# An antibody Fv against a RelE/ParE family toxin

The target, a type II toxin-antitoxin system RelE/ParE family toxin from *Phenylobacterium* sp.: MVRSVSRYSEIVILSWGNDDAKAVFEGRSPRAVPTMILKRARRILAQLNAAAVIGDMGSPPGNMLHKLKGTNTWAVRVNEQHRVTLQWTDEGPEEVRLGDYH

The starting antibody Fv: VH: EVQLVQSGAEVKKPGESLKISCRGSGYSLDYYYTGWVRQMPGKGLEWMGIIYLRRDIIRYSPSFQGQVTISADKSINTAYLQWSSLKASDTAMYYCARDDDDDGGFAADFDYWGQGTLVTVSS VL: DIQMTQSPSSLSASVGDRVTITCRASQSIGILLNWYQQKPGKTPKLLIYAARFRDSGVPSRFSGSGSGTDFTLTISSLQPEDFATYYCQQQYGRRLYSFGQGTKVEIK

The two are predicted to dock like this:
């Protein structure tokens, strides 16, 4: 058994690429993050923290999981303007970032 | 304000056709998934299918594939659920609901619901 | 197809009681589970998303927990307005977003 229910309540995200991602994950509402995306961003970050493999982030299909060309960076869609990006490592997700796509 | 307003209650006989409606206001139906949910008398919620016009997506639960037709008319911001030949077992409350994603990222978070349409099919 | 099984099917409780409702998925769904409340004669209302987060305006006495296959909705101190039927719903399936069969919470 790998990354089972015995790991709920542990933080498995290893590092944060910006303060906004950490704040939203911790249940806060940072000023720079529009209120209308908090629900989806919170779900995506919680889902990432529970993921056993990066492929877990492929559901629901609206996540539009993809790898950025020529990198180890993965992107998960929050909406048309916002996304979560991360480095998927053997030890777990690192440099987790919530930001404007453009 | 976001609202979904459904057509009124229907009393029908077996074999008759029926088309019920769900009109959205406060948003454009083109940019959101609209789902249909059945609730038989005294029973739980059953997901029937979804429609998303912007990408021409219509998907049905396997239990409802071929049993109903989901459609929409974007010019009047309305989704539809339709039977070609009703059965007594179609007696139920039917809800439409909007997914919470405003740009095509379906999440199945149904946080806006129509008031329901009661369909009664009896001899 | 992902089957969602709730227990109990119904329960009777008094105002002030702690109420626990469970939902089991036929396969792992991570945290992709919602809880809905439906009062008699009313439309369903989203309470909890992603297994544990309260939707806007939902009282703090409602909490969700779990991941994988086993999930719990807890009402810490039951209020008169909480007598309703509660449904879980999985969001993991690509085209199949099944509900549990419901748990009816009744006044004792």
């Amino acid at each position: 058994m790998v990354r089972s229910v015995s790991r709920y309540s542990e933080i498995v995200i290893l590092s944060w690429g910006n303060d906004d991602a950490k704040a939203v994950f911790e249940g806060r509402s940072p000023r720079a993050v529009p209120t209308m995306i908090l629900k989806r961003a919170r779900r995506i970050l919680a889902q990432l923290n529970a993921a056993a493999v990066i492929g877990d982030m492929g559901s629901p299909p609206g996540n539009m999981l993809h790898k950025l060309k020529g990198t180890n960076t993965w992107a998960v869609r929050v909406n048309e303007q916002h996304r979560v990006t991360l480095q998927w490592t053997d030890e777990g997700p690192e440099e987790v970032r919530l930001g404007d796509y453009h | 304000e976001v609202q979904l307003v459904q057509s009124g209650a229907e009393v029908k006989k077996p074999g008759e056709s029926l088309k019920i409606s769900c009109r959205g206001s406060g948003y454009s139906l083109d940019y959101y998934y609209t789902g249909w949910v059945r609730q038989m008398p005294g029973k739980g919620l059953e997901w029937m299918g979804i429609i998303y016009l912007r990408r021409d997506i219509i998907r049905y639960s396997p239990s409802f594939q071929g049993q109903v037709t989901i459609s929409a008319d974007k010019s009047i911001n309305t989704a539809y659920l339709q039977w070609s030949s009703l059965k007594a077992s179609d007696t139920a409350m039917y809800y439409c609901a909007r997914d919470d994603d405003d740009d095509g990222g379906f999440a199945a978070d149904f946080d806006y619901w129509g008031q329901g349409t009661l369909v009664t099919v009896s001899s | 197809d992902i089957q969602m099984t709730q227990s109990p099917s119904s329960l009777s409780a008094s105002v002030g009681d702690r109420v626990t409702i469970t939902c089991r998925a036929s396969q792992s769904i991570g945290i992709l589970l919602n809880w809905y409340q439906q009062k008699p004669g009313k439309t369903p209302k989203l309470l909890i998303y992603a297994a544990r987060f309260r939707d806007s305006g939902v009282p703090s006495r409602f909490s969700g927990s779990g991941s994988g296959t086993d999930f719990t909705l807890t009402i810490s101190s039951l209020q008169p307005e909480d007598f309703a039927t509660y449904y879980c719903q999985q969001q993991y399936g690509r085209r199949l977003y099944s509900f549990g069969q419901g748990t009816k919470v009744e006044i004792k």

Binder residues carry H: for the heavy chain or L: for the light chain, and target residues have no prefix. Numbering is sequential along each chain.

The site is rich in positive charge. Aspartates in CDR-H3 form salt bridges with Lys39 and Arg40 on a helix and Arg77 on a strand. The light chain lies against Arg42, Arg43, Ala46 and Gln47 and reaches a loop at Ser59 and Pro60.

All structures and outcomes here are computed, and none has been confirmed by experiment. Each trial is compared with the working design, the best one so far.

## The helix face and the Arg77 strand

What does H:Asp109Ser + L:Leu32Ile do? The modelled interaction gets much weaker. In the starting design, H:Asp109 rests against Lys39, while L:Leu32 of CDR-L1 touches Arg43, Gln47, Ser59 and Pro60. The variant cannot be placed reliably on the target, so its contacts are unknown, and neither edit can be blamed alone.

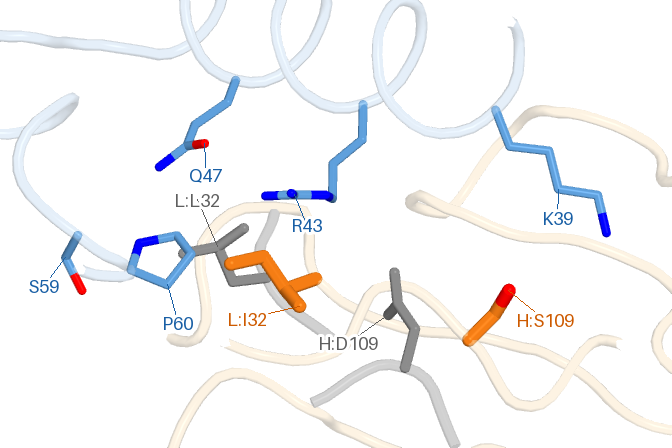
L:Leu32Ile + H:Asp109Ser, with old side chains in gray, new ones in orange, and target residues Lys39, Arg43, Gln47, Ser59 and Pro60 in blue. Dashes in these pictures mark polar contacts in a single prediction; only those that persist from model to model count as bonds in the text.

How does H:Asp103Glu fare? By the model, this variant is far less likely to bind. The CDR-H3 aspartate forms a salt bridge and a backbone hydrogen bond with Arg77, touches Asn79, and hydrogen-bonds to the backbone of Glu80 despite their like charges. Glutamate keeps the charge but may be too long for this arrangement, though no dependable pose confirms that.

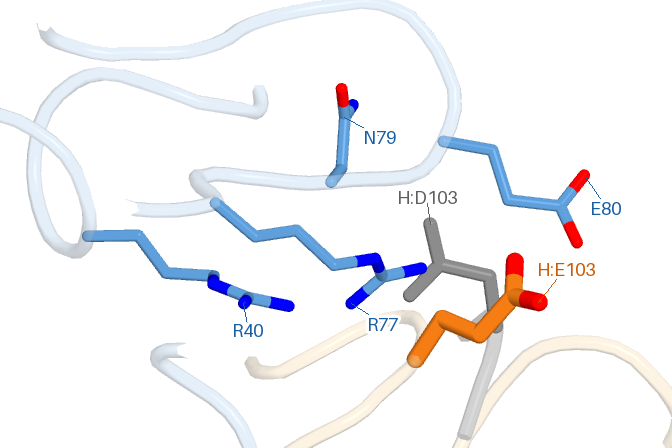
H:Asp103Glu beside Arg40, Arg77, Asn79 and Glu80.

What about an aromatic ring, H:Asp103Phe? The modelled interaction weakens, and the pose is again uncertain. Phenylalanine cannot supply the aspartate's salt bridge or side-chain hydrogen bonds, which plausibly accounts for the loss.

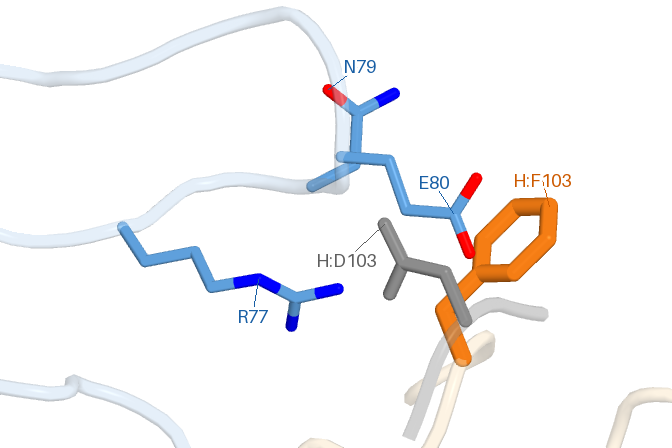
H:Asp103Phe beside Arg77, Asn79 and Glu80.

And a small side chain, H:Asp103Ala? Binding is less likely, by the model, with no reliable placement. Since longer, bulkier and smaller replacements all lose, the starting pose seems to depend on a short acid here.

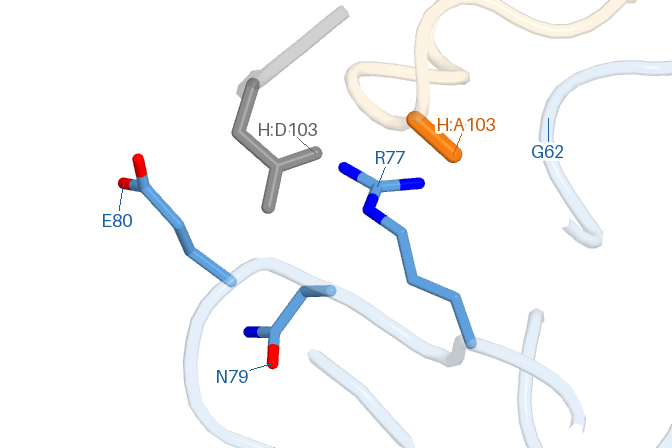
H:Asp103Ala laid onto the earlier design's pose, with Gly62, Arg77, Asn79 and Glu80.

What follows from H:Gly104Lys + L:Gly30Ser? The modelled interaction gets stronger, and both edits enter the working design. H:Gly104 only grazes Arg77, whereas the lysine lies against it and makes a backbone-to-backbone hydrogen bond with Gly62. L:Ser30 brushes Gln47, where the glycine has no steady contact.

The pose also shifts: H:Asp102 takes over the Arg77 salt bridge from H:Asp103, which also loses its hydrogen bond to Arg77 and its contact with Asn79. The lysine makes the more visible change, but the two edits are not tested apart.

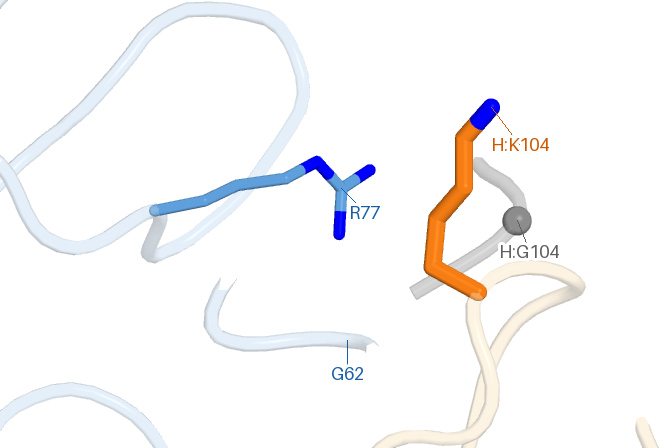
H:Gly104Lys with Gly62 and Arg77.

## Along the helix and outside the site

What happens with H:Asp100His + H:Asp109Asn? The design is less likely to bind, by the model. In the working design, these CDR-H3 aspartates form salt bridges with Lys39 and Arg43, respectively. Histidine merely leans on Lys39, asparagine hardly reaches it, and the bridge from H:Asp102 to Arg77 also goes. Removing two negative charges probably suits this basic surface poorly.

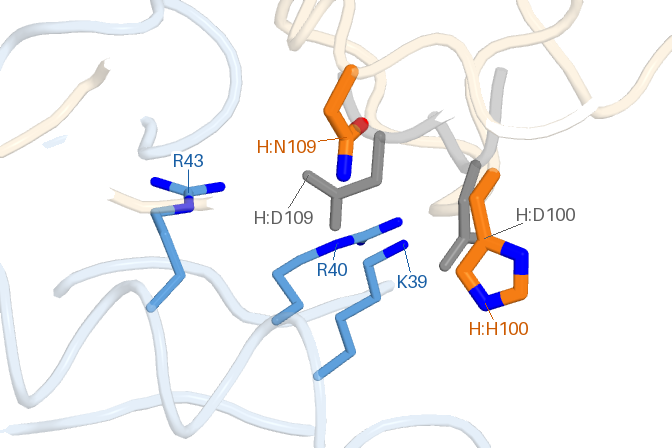
H:Asp100His + H:Asp109Asn with Lys39, Arg40 and Arg43.

What is the effect of L:Ile31Val? It strengthens the modelled interaction and is carried forward. Valine, one carbon smaller, touches Ala46 and Gln47 just as isoleucine does. Elsewhere, H:Phe106 meets Pro60, H:Asp111 pairs with Lys39, and L:Phe53 trades Ala46 for Phe25, while H:Lys104 loses its bond to Gly62. The smaller CDR-L1 side chain may let the Fv settle differently against the helix.

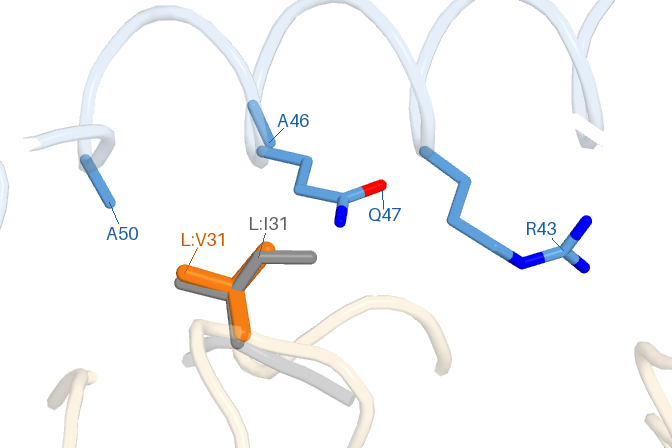
L:Ile31Val with Arg43, Ala46, Gln47 and Ala50.

How does H:Leu53Ala, in CDR-H2, turn out? The model makes this design more likely to bind, so the edit joins the working design. Neither leucine nor alanine touches the target steadily, and the salt bridge from H:Asp109 to Arg43 is lost. The contacts do not explain the gain.

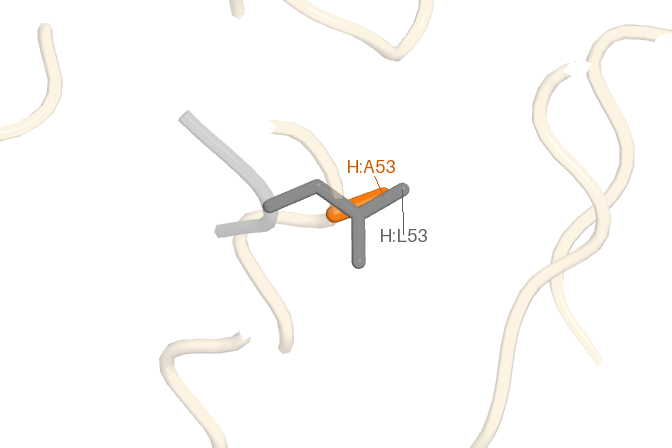
H:Leu53Ala, with the old binder laid onto the new pose and no target residue close enough to draw.

## Between Arg40 and Arg77

What does H:Asp102Gly change? The modelled interaction becomes weaker. The aspartate forms salt bridges with both Arg40 and Arg77, while glycine makes no lasting contact. H:Asp109 regains its bridge to Arg43, apparently without making up the difference.

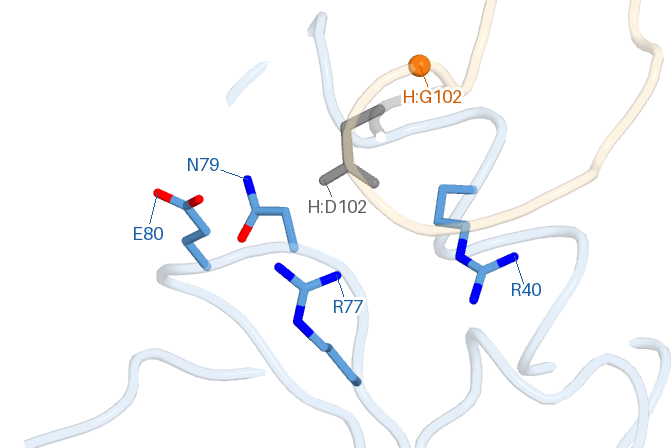
H:Asp102Gly with Arg40, Arg77, Asn79 and Glu80.

What about the amide, H:Asp102Asn? This too is less likely to bind, by the model. Asparagine has nearly the shape of aspartate, yet it only skims Arg40, and Arg77 pairs with H:Asp103 instead. Together with the glycine result, this suggests that position H:102 needs the charge itself.

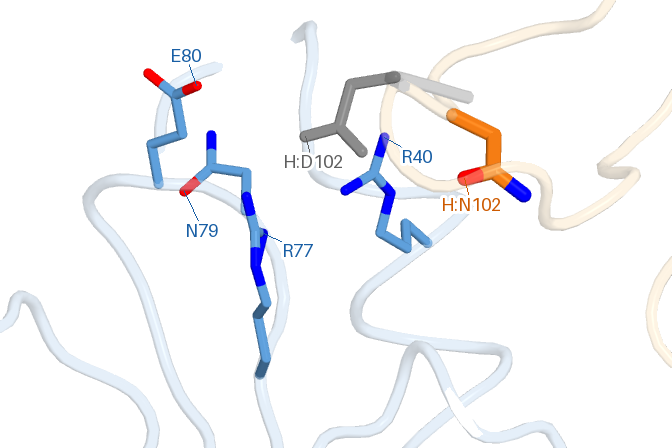
H:Asp102Asn with Arg40, Arg77, Asn79 and Glu80.

## The proline loop and the neighbouring helix

What comes of H:Phe106Leu + L:Tyr49Asp? The pair weakens the modelled interaction. The phenylalanine in CDR-H3 covers Pro60 and Pro61, whereas leucine meets Arg40 and Gly62. The framework tyrosine lies against Lys39 and Arg42 and hydrogen-bonds to the latter, and aspartate replaces all this with a salt bridge to Arg42. H:Asp101 also loses its bridge to Arg40. Lost aromatic packing may outweigh the new charge pair, though each edit's share is unknown.

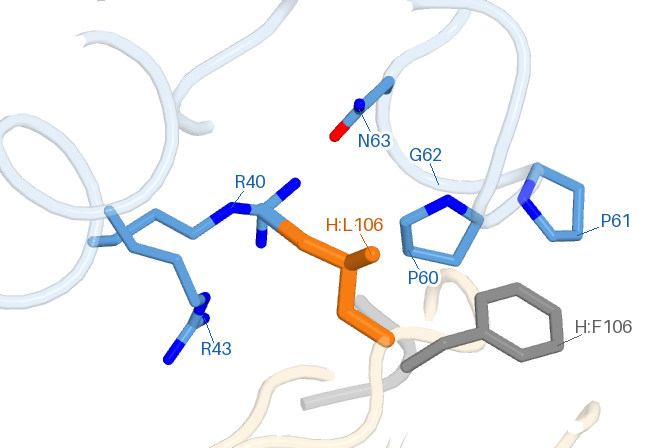
H:Phe106Leu with Arg40, Arg43, Pro60, Pro61 and Gly62.

What happens on restoring isoleucine with L:Val31Ile? Binding becomes less likely, by the model. Both side chains touch Ala46 and Gln47, but L:Phe53 moves back from Phe25 to Ala46, L:Leu32 leaves Gln47, and L:Tyr49 loses its packing against Arg42. This supports the idea that size at L:31 affects how neighbouring residues sit.

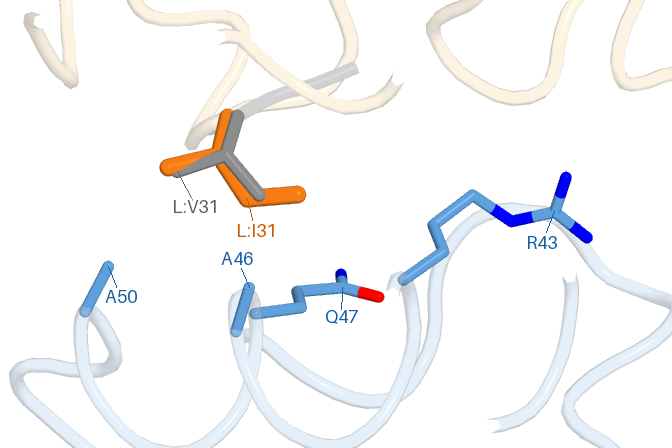
L:Val31Ile with Arg43, Ala46, Gln47 and Ala50.

How does H:Asp100Lys + L:Leu32Tyr fare? The modelled interaction gets weaker. Tyrosine keeps leucine's contacts with Arg43 and Gln47, reaches Pro60 and adds a hydrogen bond to Gln47. Lysine, however, puts a like charge against Lys39 in place of a salt bridge, and both H:Asp101 and H:Asp102 lose their bridges to Arg40. The charge reversal is a plausible cause, but it is not isolated.

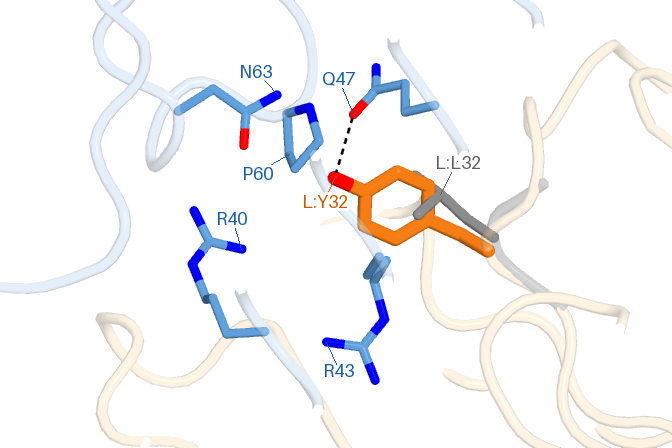
L:Leu32Tyr with Arg40, Arg43, Gln47, Pro60 and Asn63.

What does L:Asp55Asn do in CDR-L2? The modelled interaction stays about the same, and the working design keeps aspartate. A hydrogen bond to Lys39 replaces the salt bridge. That may suffice because H:Asp100 still offers the lysine a negative partner.

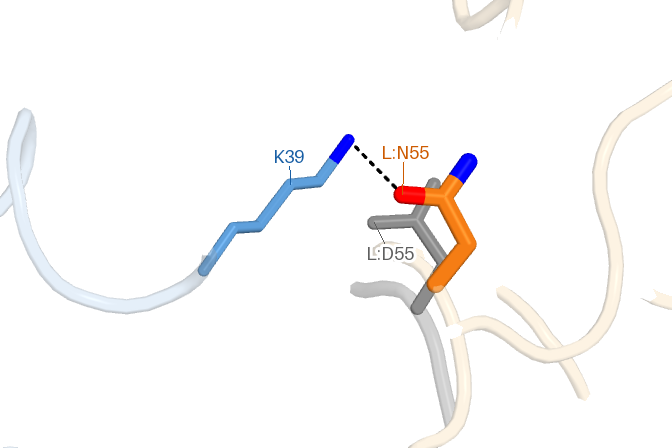
L:Asp55Asn with Lys39.

What about a larger ring, H:Phe106Trp? The variant is about as likely to bind, by the model, and is not kept. Tryptophan covers Pro60 and Pro61 as phenylalanine does. Salt bridges appear from H:Lys104 to Glu80 and from H:Asp109 to Arg43, but bring no clear benefit.

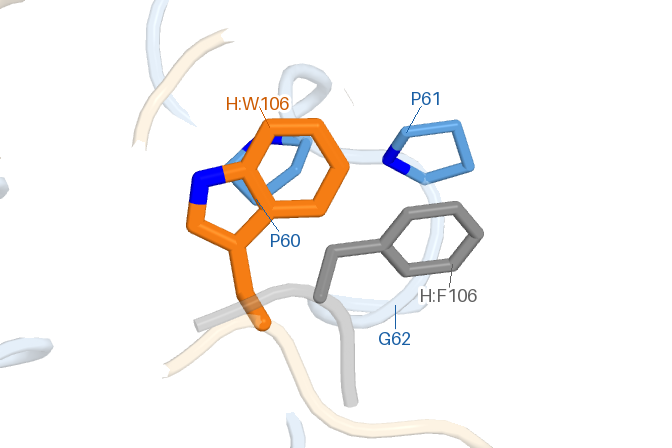
H:Phe106Trp with Pro60, Pro61 and Gly62.

What results from H:Asp101Glu + H:Phe106Tyr? The modelled interaction is essentially unchanged, so the working design stands. Glutamate keeps the salt bridge to Arg40 and adds one to Arg43, while the ring shifts from the two prolines to Pro61 and Gly62. Preserving an acid and an aromatic ring seems to be enough here.

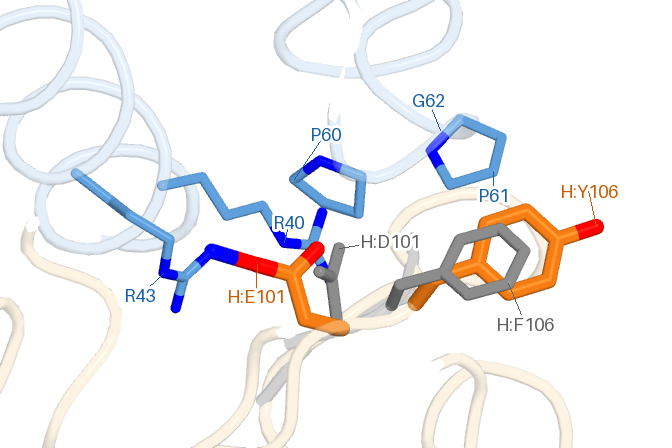
H:Asp101Glu + H:Phe106Tyr with Arg40, Arg43, Pro60, Pro61 and Gly62.

## The whole interface

The best design carries H:Leu53Ala + H:Gly104Lys + L:Gly30Ser + L:Ile31Val. Its modelled interaction is much stronger than that of the starting design, and its interface is predicted with moderate confidence.

Its sequence: VH: EVQLVQSGAEVKKPGESLKISCRGSGYSLDYYYTGWVRQMPGKGLEWMGIIYARRDIIRYSPSFQGQVTISADKSINTAYLQWSSLKASDTAMYYCARDDDDDKGFAADFDYWGQGTLVTVSS VL: DIQMTQSPSSLSASVGDRVTITCRASQSISVLLNWYQQKPGKTPKLLIYAARFRDSGVPSRFSGSGSGTDFTLTISSLQPEDFATYYCQQQYGRRLYSFGQGTKVEIK

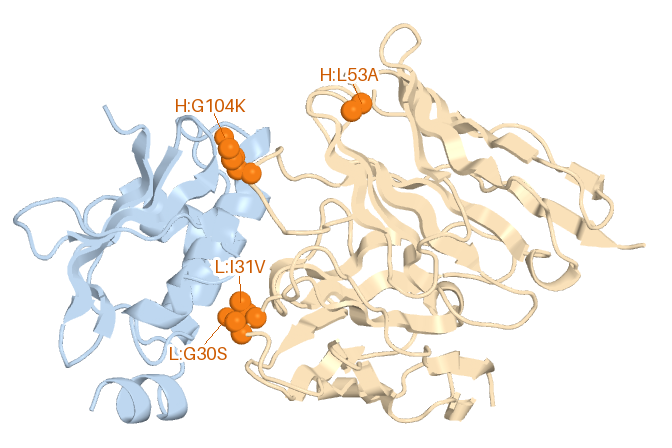
The final complex, with the target in pale blue, the binder in pale orange, and side chains that differ from the start as orange spheres.

The predictions favor an acidic CDR-H3, with H:Asp100 facing Lys39, an acid at H:101 facing Arg40, and H:Asp102 joining Arg40 and Arg77. They also favor an aromatic ring at H:106 against the proline loop, and valine over isoleucine at L:31. L:Leu32, L:Tyr49 and L:Phe53 supply further packing along the helix, and L:55 can be an acid or an amide. H:Lys104, lying against Arg77, is favored together with L:Ser30, and H:Ala53 helps for no evident reason.

The predictions argue against removing the charge at H:102 or, at least in the starting pose, replacing H:Asp103. Paired edits also suggest avoiding a neutral or positive residue at H:100, and the loss of the rings at H:106 and L:49 together.